Side-chain swaps in a minibinder against a pyridoxamine 5'-phosphate oxidase N-terminal domain-containing protein

Target sequence: MATDPRDPDESYLAFWREPLQCTLTTLRPDGTPHSVPVNVTYDPAAGLARVLAGRTSTKVRNILAGQRAAGVPDGTPAGAPVSVSQHAKGGRWATLEGRAVIRTDPQAVADGERRSTERYGRTPRENPERVVIEIHLTRAMGRA

Starting minibinder, 71 residues: MSELYKLAEELADEPFKKTDPKLKQNFMKQLMELANEGASSDELILFVAEYKDDERAFEILYKFIEVYESQ

Structure prediction before any mutation:
């Protein structure tokens, strides 16, 4: 089932509130996929998903490279294509797709940390290298 | 635990050798704190993956998790 990522139904929202480990897929510069475990927070009102990551991680480097490779007809970076997925018992699964940019400003990081605490019930440990993968959502899929 | 510490050190050595030594020290401290607190393997994986998510790092992490789960 595909839906508007800004207007999910309640069961889809509730599924994204369960403290599940997700998978983030990014594209390496050579176009091959890189898929790793992440925690995700979903913000339908803003049309965003967020992933906390270290500045030097492969997933962040892939996104930075993909941002630079994207076409910019109006001079605005298009973001790098990414997806995040989770699944659970009972045939439940969800995927959010979009284009990712990296946020480094302290307010974005603090907001991402607060949202992560809300979903997962634990404050992320201090990490001075932390950035936010901010995913501007284009598609929401799944069966929750 | 001595084997866990050596694997944690291998995880920390890669890119942190060429960066801020305080980052390496903090990574080691936090990883071993999580292990000593009895964190789930999922928590340990997510902690490491925030910093290090290349294939080499995951090979060492896999060994770390095997030892952790056997203790």

The site on this pyridoxamine 5'-phosphate oxidase N-terminal domain-containing protein combined a largely nonpolar stretch of strand (Val36, Pro37 and Val38) with the basic residues Lys59, Arg122, Arg125 and Arg130. The binder approached it mainly through helices 2 and 3 and the loop after helix 3. All structures and binding outcomes described here were computed, and none was measured in the laboratory.

In the starting design, binder helix 2 lay along the target loop carrying Arg125. From binder helix 3, Glu43 paired with target Arg122, Leu46 rested on the nonpolar strand, and Glu50 paired with target Arg130. Further along the binder, Asp53 met target Lys59 and Phe58 touched target Val36. Each round made swaps in the current lead, meaning the best binder up to that point, and was judged against it.

Round 1 applied Leu23Asp/Leu46Gln/Asp53Gln to the starting design and was predicted to be severely damaging. The variant could not be placed reliably on the target. Previously, binder Leu23 in helix 2 had leaned on target Pro128 and Glu129, and Leu46 had covered target Gln21, Pro37, Val38 and Asn39. Binder Asp53 had hydrogen-bonded to target Thr58 and to the backbone of Thr58 and Lys59, while forming a salt bridge with Lys59. Losing nonpolar surface and a charged anchor together plausibly undid the interface. The starting design remained the current lead.

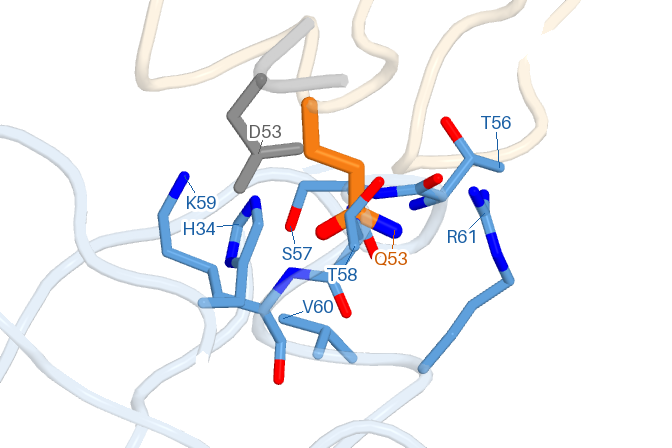
Asp53Gln laid onto the earlier design's pose near target His34, Thr58 and Lys59, with the old side chain gray, the new one orange and target residues blue. In every panel, a dashed line is a polar contact in that particular model; the text follows the consensus of the predictions, so the two can differ.

Round 2, Glu37Asp/Asp42Ile/Leu46Phe, gave a better predicted binder. In helix 3, Phe46 lay against target Gln21, Pro37 and Val38, though not Asn39, and Ile42 only grazed target Gln21, as the aspartate had. The shorter Asp37 in helix 2 gave up the salt bridge to target Arg125. Elsewhere, binder Phe16 reached target Thr56, and binder Glu50 gained contacts with target Leu52 and Lys59 while losing its hydrogen bond to Asn127. An aromatic ring may suit the proline and valine surface, but its effect was not separated from the other swaps. All three were carried forward in the new lead.

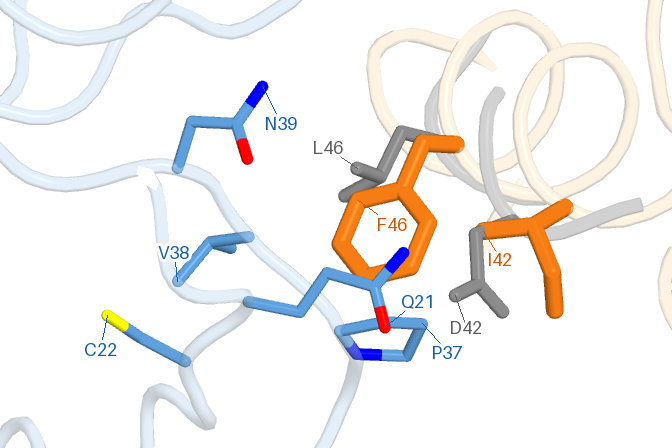
Leu46Phe and Asp42Ile beside target Gln21, Pro37, Val38 and Asn39.

In round 3, Phe46Asn/Ala49Ser was computed to be highly unfavorable. Binder Asn46 hydrogen-bonded to target Gln21 but no longer covered Pro37 and Val38. One helical turn along, Ser49 replaced the alanine's packing against target Pro37 with a hydrogen bond to its backbone. The new polar bonds apparently did not repay the lost nonpolar contact, perhaps because polar groups must shed water to enter an interface. Neither swap was kept.

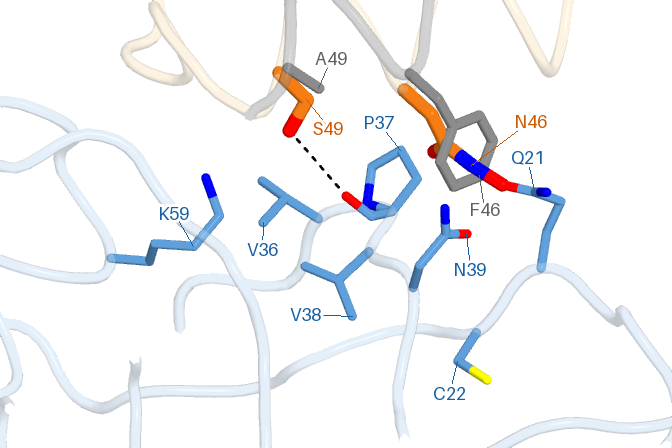
Phe46Asn and Ala49Ser with target Gln21, Pro37, Val38 and Lys59.

Round 4 introduced Ala49Gln/Asp53Glu and produced a far poorer predicted binder, with no dependable bound arrangement. In the current lead, the small Ala49 sat against target Pro37, and Asp53 fitted among target His34, Ser57, Thr58 and Lys59. Both replacements were longer and left the charge unchanged, which suggested crowding at one or both positions.

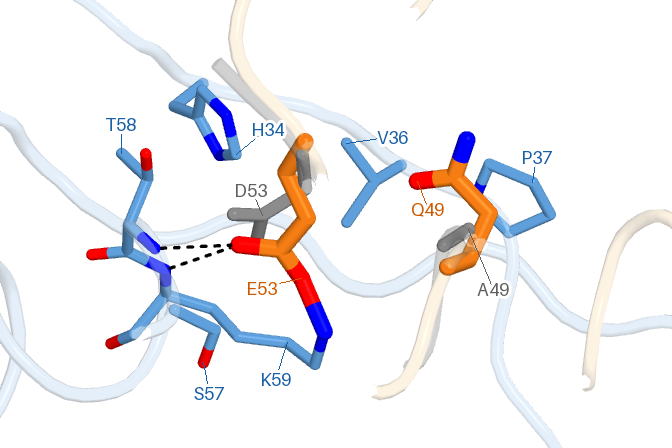
Asp53Glu and Ala49Gln near target His34, Pro37, Thr58 and Lys59.

Round 5, Phe46Leu/Glu50Leu/Asp53Asn, was predicted to be very damaging and left the binder's position uncertain. Binder Glu50 had lain along target Leu52 and Ala53, bonded backbone to backbone with Gly54, and paired with Arg130. Leucine could not form that salt bridge, nor could the neutral Asn53 form one with target Lys59. Because Leu46 had been accommodated in the starting design, the missing carboxylates were the likelier cause.

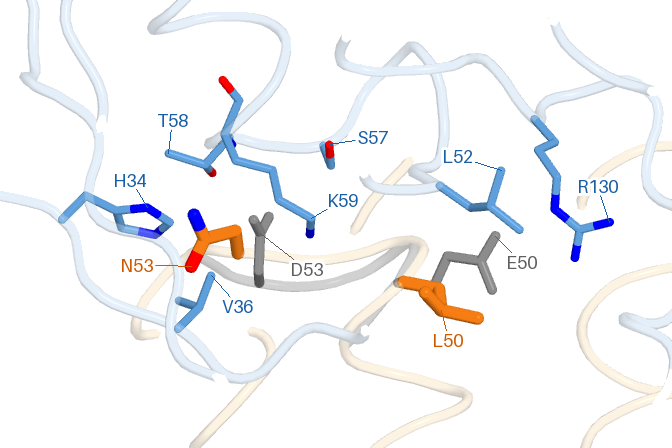
Asp53Asn and Glu50Leu laid onto the earlier design's pose, with target His34, Leu52, Lys59 and Arg130.

The pair tried in round 6, Glu50Leu/Asp53Gln, was computed to be strongly unfavorable. No trustworthy complex emerged, even with binder Phe46 retained. The ring evidently could not make up for replacing the acids that faced target Arg130 and Lys59.

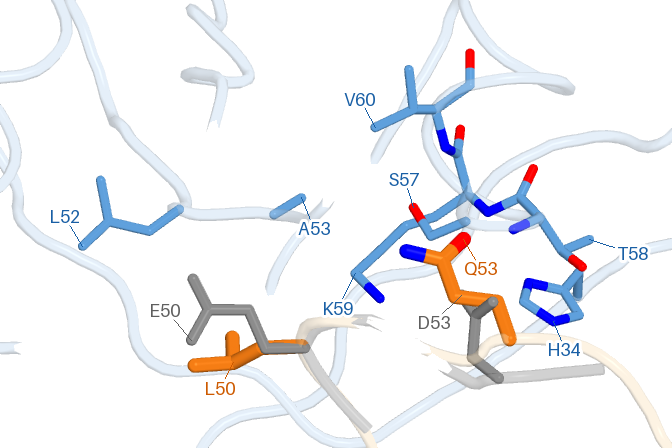
Asp53Gln and Glu50Leu superimposed on the earlier design's pose beside target Leu52, Ala53, Thr58 and Lys59.

Round 7 combined Gln30Asp/Phe46Ser/Glu50Asp and yielded a much poorer predicted binder. Asp30 in helix 2 gained a salt bridge to target Arg125 but lost the hydrogen bond to the Glu126 backbone. Binder Asp50 still paired with target Arg130, although it no longer touched Leu52. Binder Ser46, like the earlier asparagine, hydrogen-bonded to target Gln21 and left Pro37 and Val38. Complementary charges thus seemed insufficient when packing was lost, and the lead was unchanged.

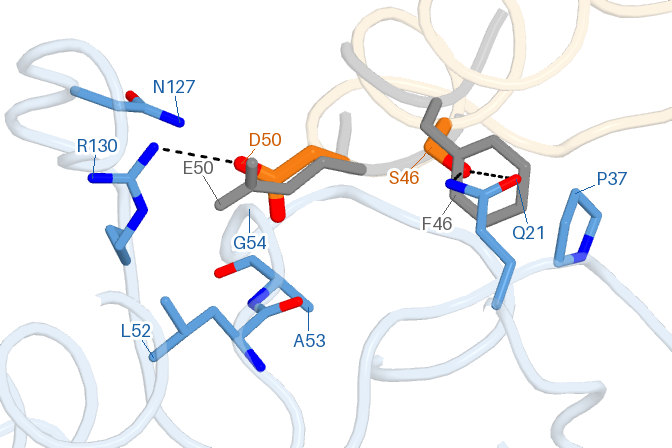
Glu50Asp and Phe46Ser with target Gln21, Pro37, Ala53 and Arg130.

In round 8, Glu50Met/Asp53Arg was predicted to be severely damaging, and the binder found no convincing placement. Methionine offered length without a charge for target Arg130, while arginine put a bulky cation where the aspartate had paired with target Lys59. Lost attraction, repulsion and crowding could each have contributed.

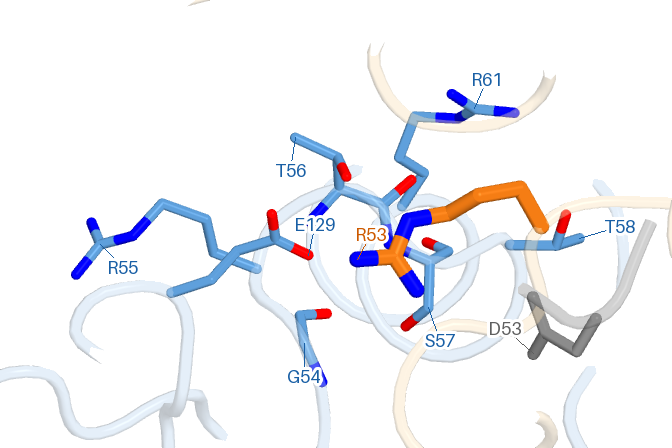
Asp53Arg laid onto the earlier design's pose among target Arg55, Ser57, Thr58 and Arg61.

Round 9, Leu23Arg/Phe46Leu/Glu50Gln, was computed to be highly unfavorable. With no reliable complex to inspect, only the former contacts offered clues. Binder Leu23 had touched target Glu129, and an arginine there, despite its opposite charge, did not save the variant. Gln50 preserved the shape of glutamate but not its charge, so the lost salt bridge to target Arg130 was a plausible contributor.

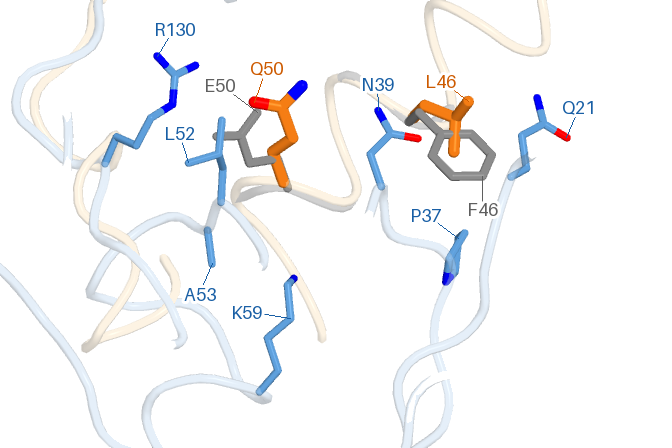
Glu50Gln and Phe46Leu overlaid on the earlier design's pose, with target Pro37, Leu52, Lys59 and Arg130.

Round 10 made the swaps Asp37Glu/Tyr51Gln, which were predicted to be advantageous. Returning binder position 37 to the longer glutamate restored its salt bridge to target Arg125. In helix 3, Tyr51 had contacted target Gly54, Asn127, Glu129 and Arg130, whereas Gln51 kept just the packing against Gly54 and the hydrogen bond to Asn127. Binder Ile42 also settled against target Gln21, and Phe46 extended to target Asn39. The gain could have come from the restored ion pair, from easier seating of helix 3, or from both. This variant became the current lead.

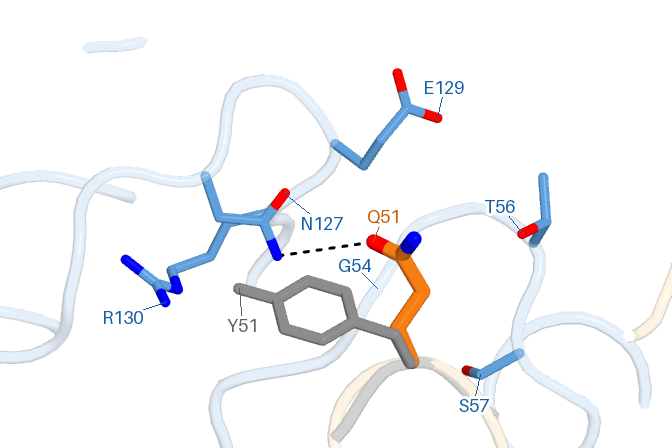
Tyr51Gln beside target Gly54, Asn127, Glu129 and Arg130.

A far poorer predicted binder came from Phe46Gln/Asp53Trp in round 11. Its bound position was unresolved. Glutamine brought a polar amide to the position facing target Pro37 and Val38, and tryptophan replaced the compact acid at target Thr58 and Lys59 with a large neutral ring. Either mismatch might have been responsible.

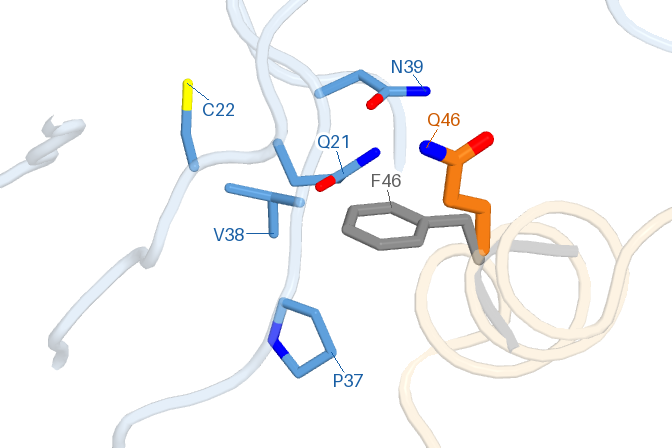
Phe46Gln laid onto the earlier design's pose near target Gln21, Pro37, Val38 and Asn39.

Round 12, Leu34Phe/Phe58Tyr, was computed to be unfavorable, though not drastically so. Phe34 in helix 2 still lay against target Arg125, and Tyr58 in helix 4 still met target Val36, so the local contacts did not explain the decline. Elsewhere, binder Ile42 lost its packing with target Gln21, and binder Glu43 its salt bridge to target Arg122, possibly reflecting a small shift of helix 3. The swaps were dropped.

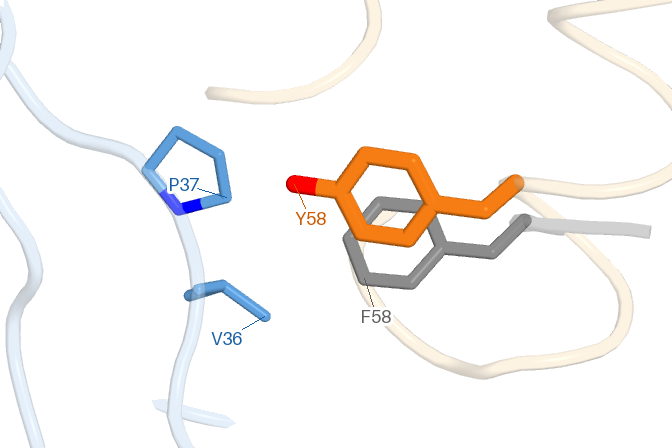
Phe58Tyr next to target Val36 and Pro37.

In round 13, Leu23Ala/Glu33Leu/Phe47Asp was predicted to be very damaging, with no credible docked structure. Binder Leu23 had touched target Glu129, while binder Glu33 and Phe47 had engaged target Arg125 by a salt bridge and by packing, respectively. The swaps may have dismantled the cradle around that arginine. Aspartate, a poor helix former, might also have disturbed helix 3.

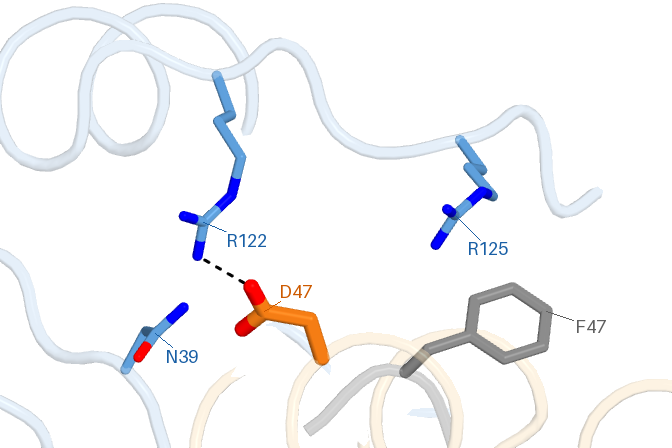
Phe47Asp with target Asn39, Arg122 and Arg125.

Round 14 brought Pro15Gln/Glu43Tyr/Glu50Gln and a much poorer predicted binder. Gln15, in a binder loop, gained a hydrogen bond to the backbone of target Thr56. Tyr43 stayed against target Arg122 without the salt bridge, and Gln50 preserved the glutamate's packing and backbone bonds but made only a hydrogen bond to target Arg130. With so much geometry intact, neutralizing these acids was the simplest explanation, although their shares could not be separated.

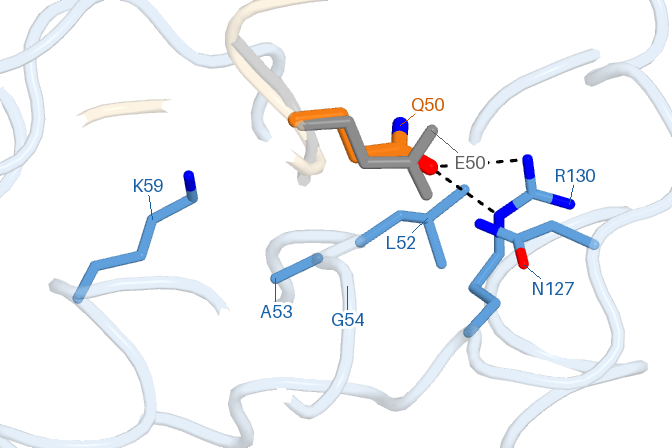
Glu50Gln among target Leu52, Ala53, Gly54, Lys59 and Arg130.

Round 15, Leu34Gly/Glu43Asp/Asp53Glu, was computed to be strongly unfavorable. Binder Gly34 scarcely reached target Arg125, and neighboring Glu33 lost its salt bridge to that arginine, although Asp43 now paired with both target Arg122 and Arg125. Binder Glu53 kept the salt bridge to target Lys59 but lost the hydrogen bonds to His34 and the Thr58 side chain. Glycine may have loosened helix 2, and the longer acid at position 53 may have fitted less precisely.

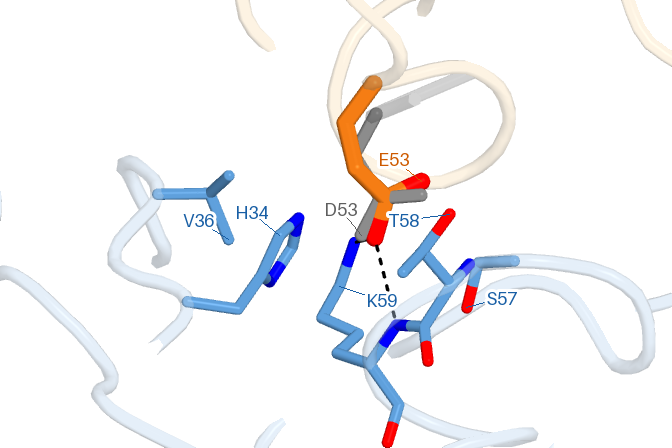
Asp53Glu beside target His34, Val36, Ser57, Thr58 and Lys59.

In round 16, Pro15Gln/Gln30Glu/Phe46Leu was predicted to be tolerated, with essentially no net change. Binder Gln15 hydrogen-bonded to target Thr56. Binder Glu30 gained a salt bridge to target Arg125 but came close to the like-charged Glu126. Leu46 retained the packing against target Gln21, Pro37 and Val38, giving up Asn39. Gains and losses may have canceled, and the result suggested that Phe46Leu and Pro15Gln had not been the main liabilities in earlier rounds. The current lead was retained.

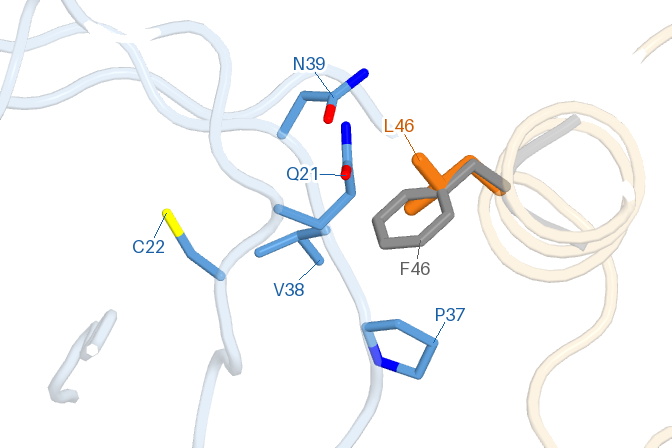
Phe46Leu with target Gln21, Pro37, Val38 and Asn39.

The best design overall was the lead from round 10, which differed from the start by Asp42Ile/Leu46Phe/Tyr51Gln. It was a far better predicted binder than the starting design, and its interface was modelled with confidence.

Final sequence: MSELYKLAEELADEPFKKTDPKLKQNFMKQLMELANEGASSIELIFFVAEQKDDERAFEILYKFIEVYESQ

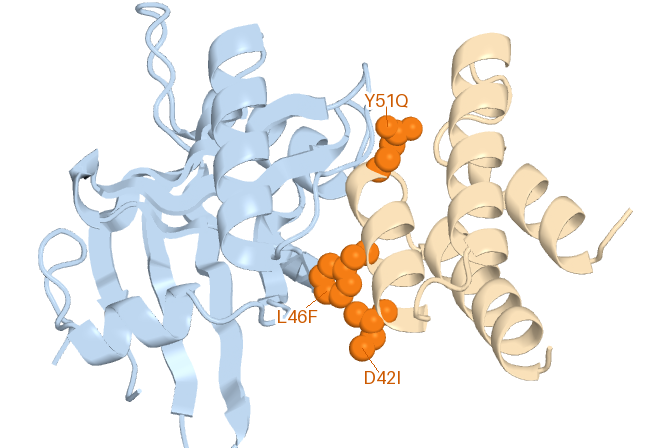
The whole final complex, with the target pale blue, the binder pale orange and the side chains that differ from the start as orange spheres.

Taken together, the predictions favored a binder with a nonpolar contact on the target's Pro37 and Val38, flanked by precisely placed acids. Binder position 46 was best served by phenylalanine or leucine, position 50 by glutamate facing target Arg130, and position 53 by aspartate nestled against target Thr58 and Lys59. The favored design also kept Glu43 opposite target Arg122 and a small alanine at position 49, and surrounded target Arg125 with Gln30, Glu33, Leu34, Glu37 and Phe47. Binder Ile42 and Gln51 each arrived with an improvement, although no swap was tested alone. The predictions argued against polar residues at position 46, even when they added a hydrogen bond, against stripping the contacts around target Arg122 and Arg125, and against neutralizing or resizing the acids at positions 50 and 53, since every variant that altered either was computed to bind far more poorly.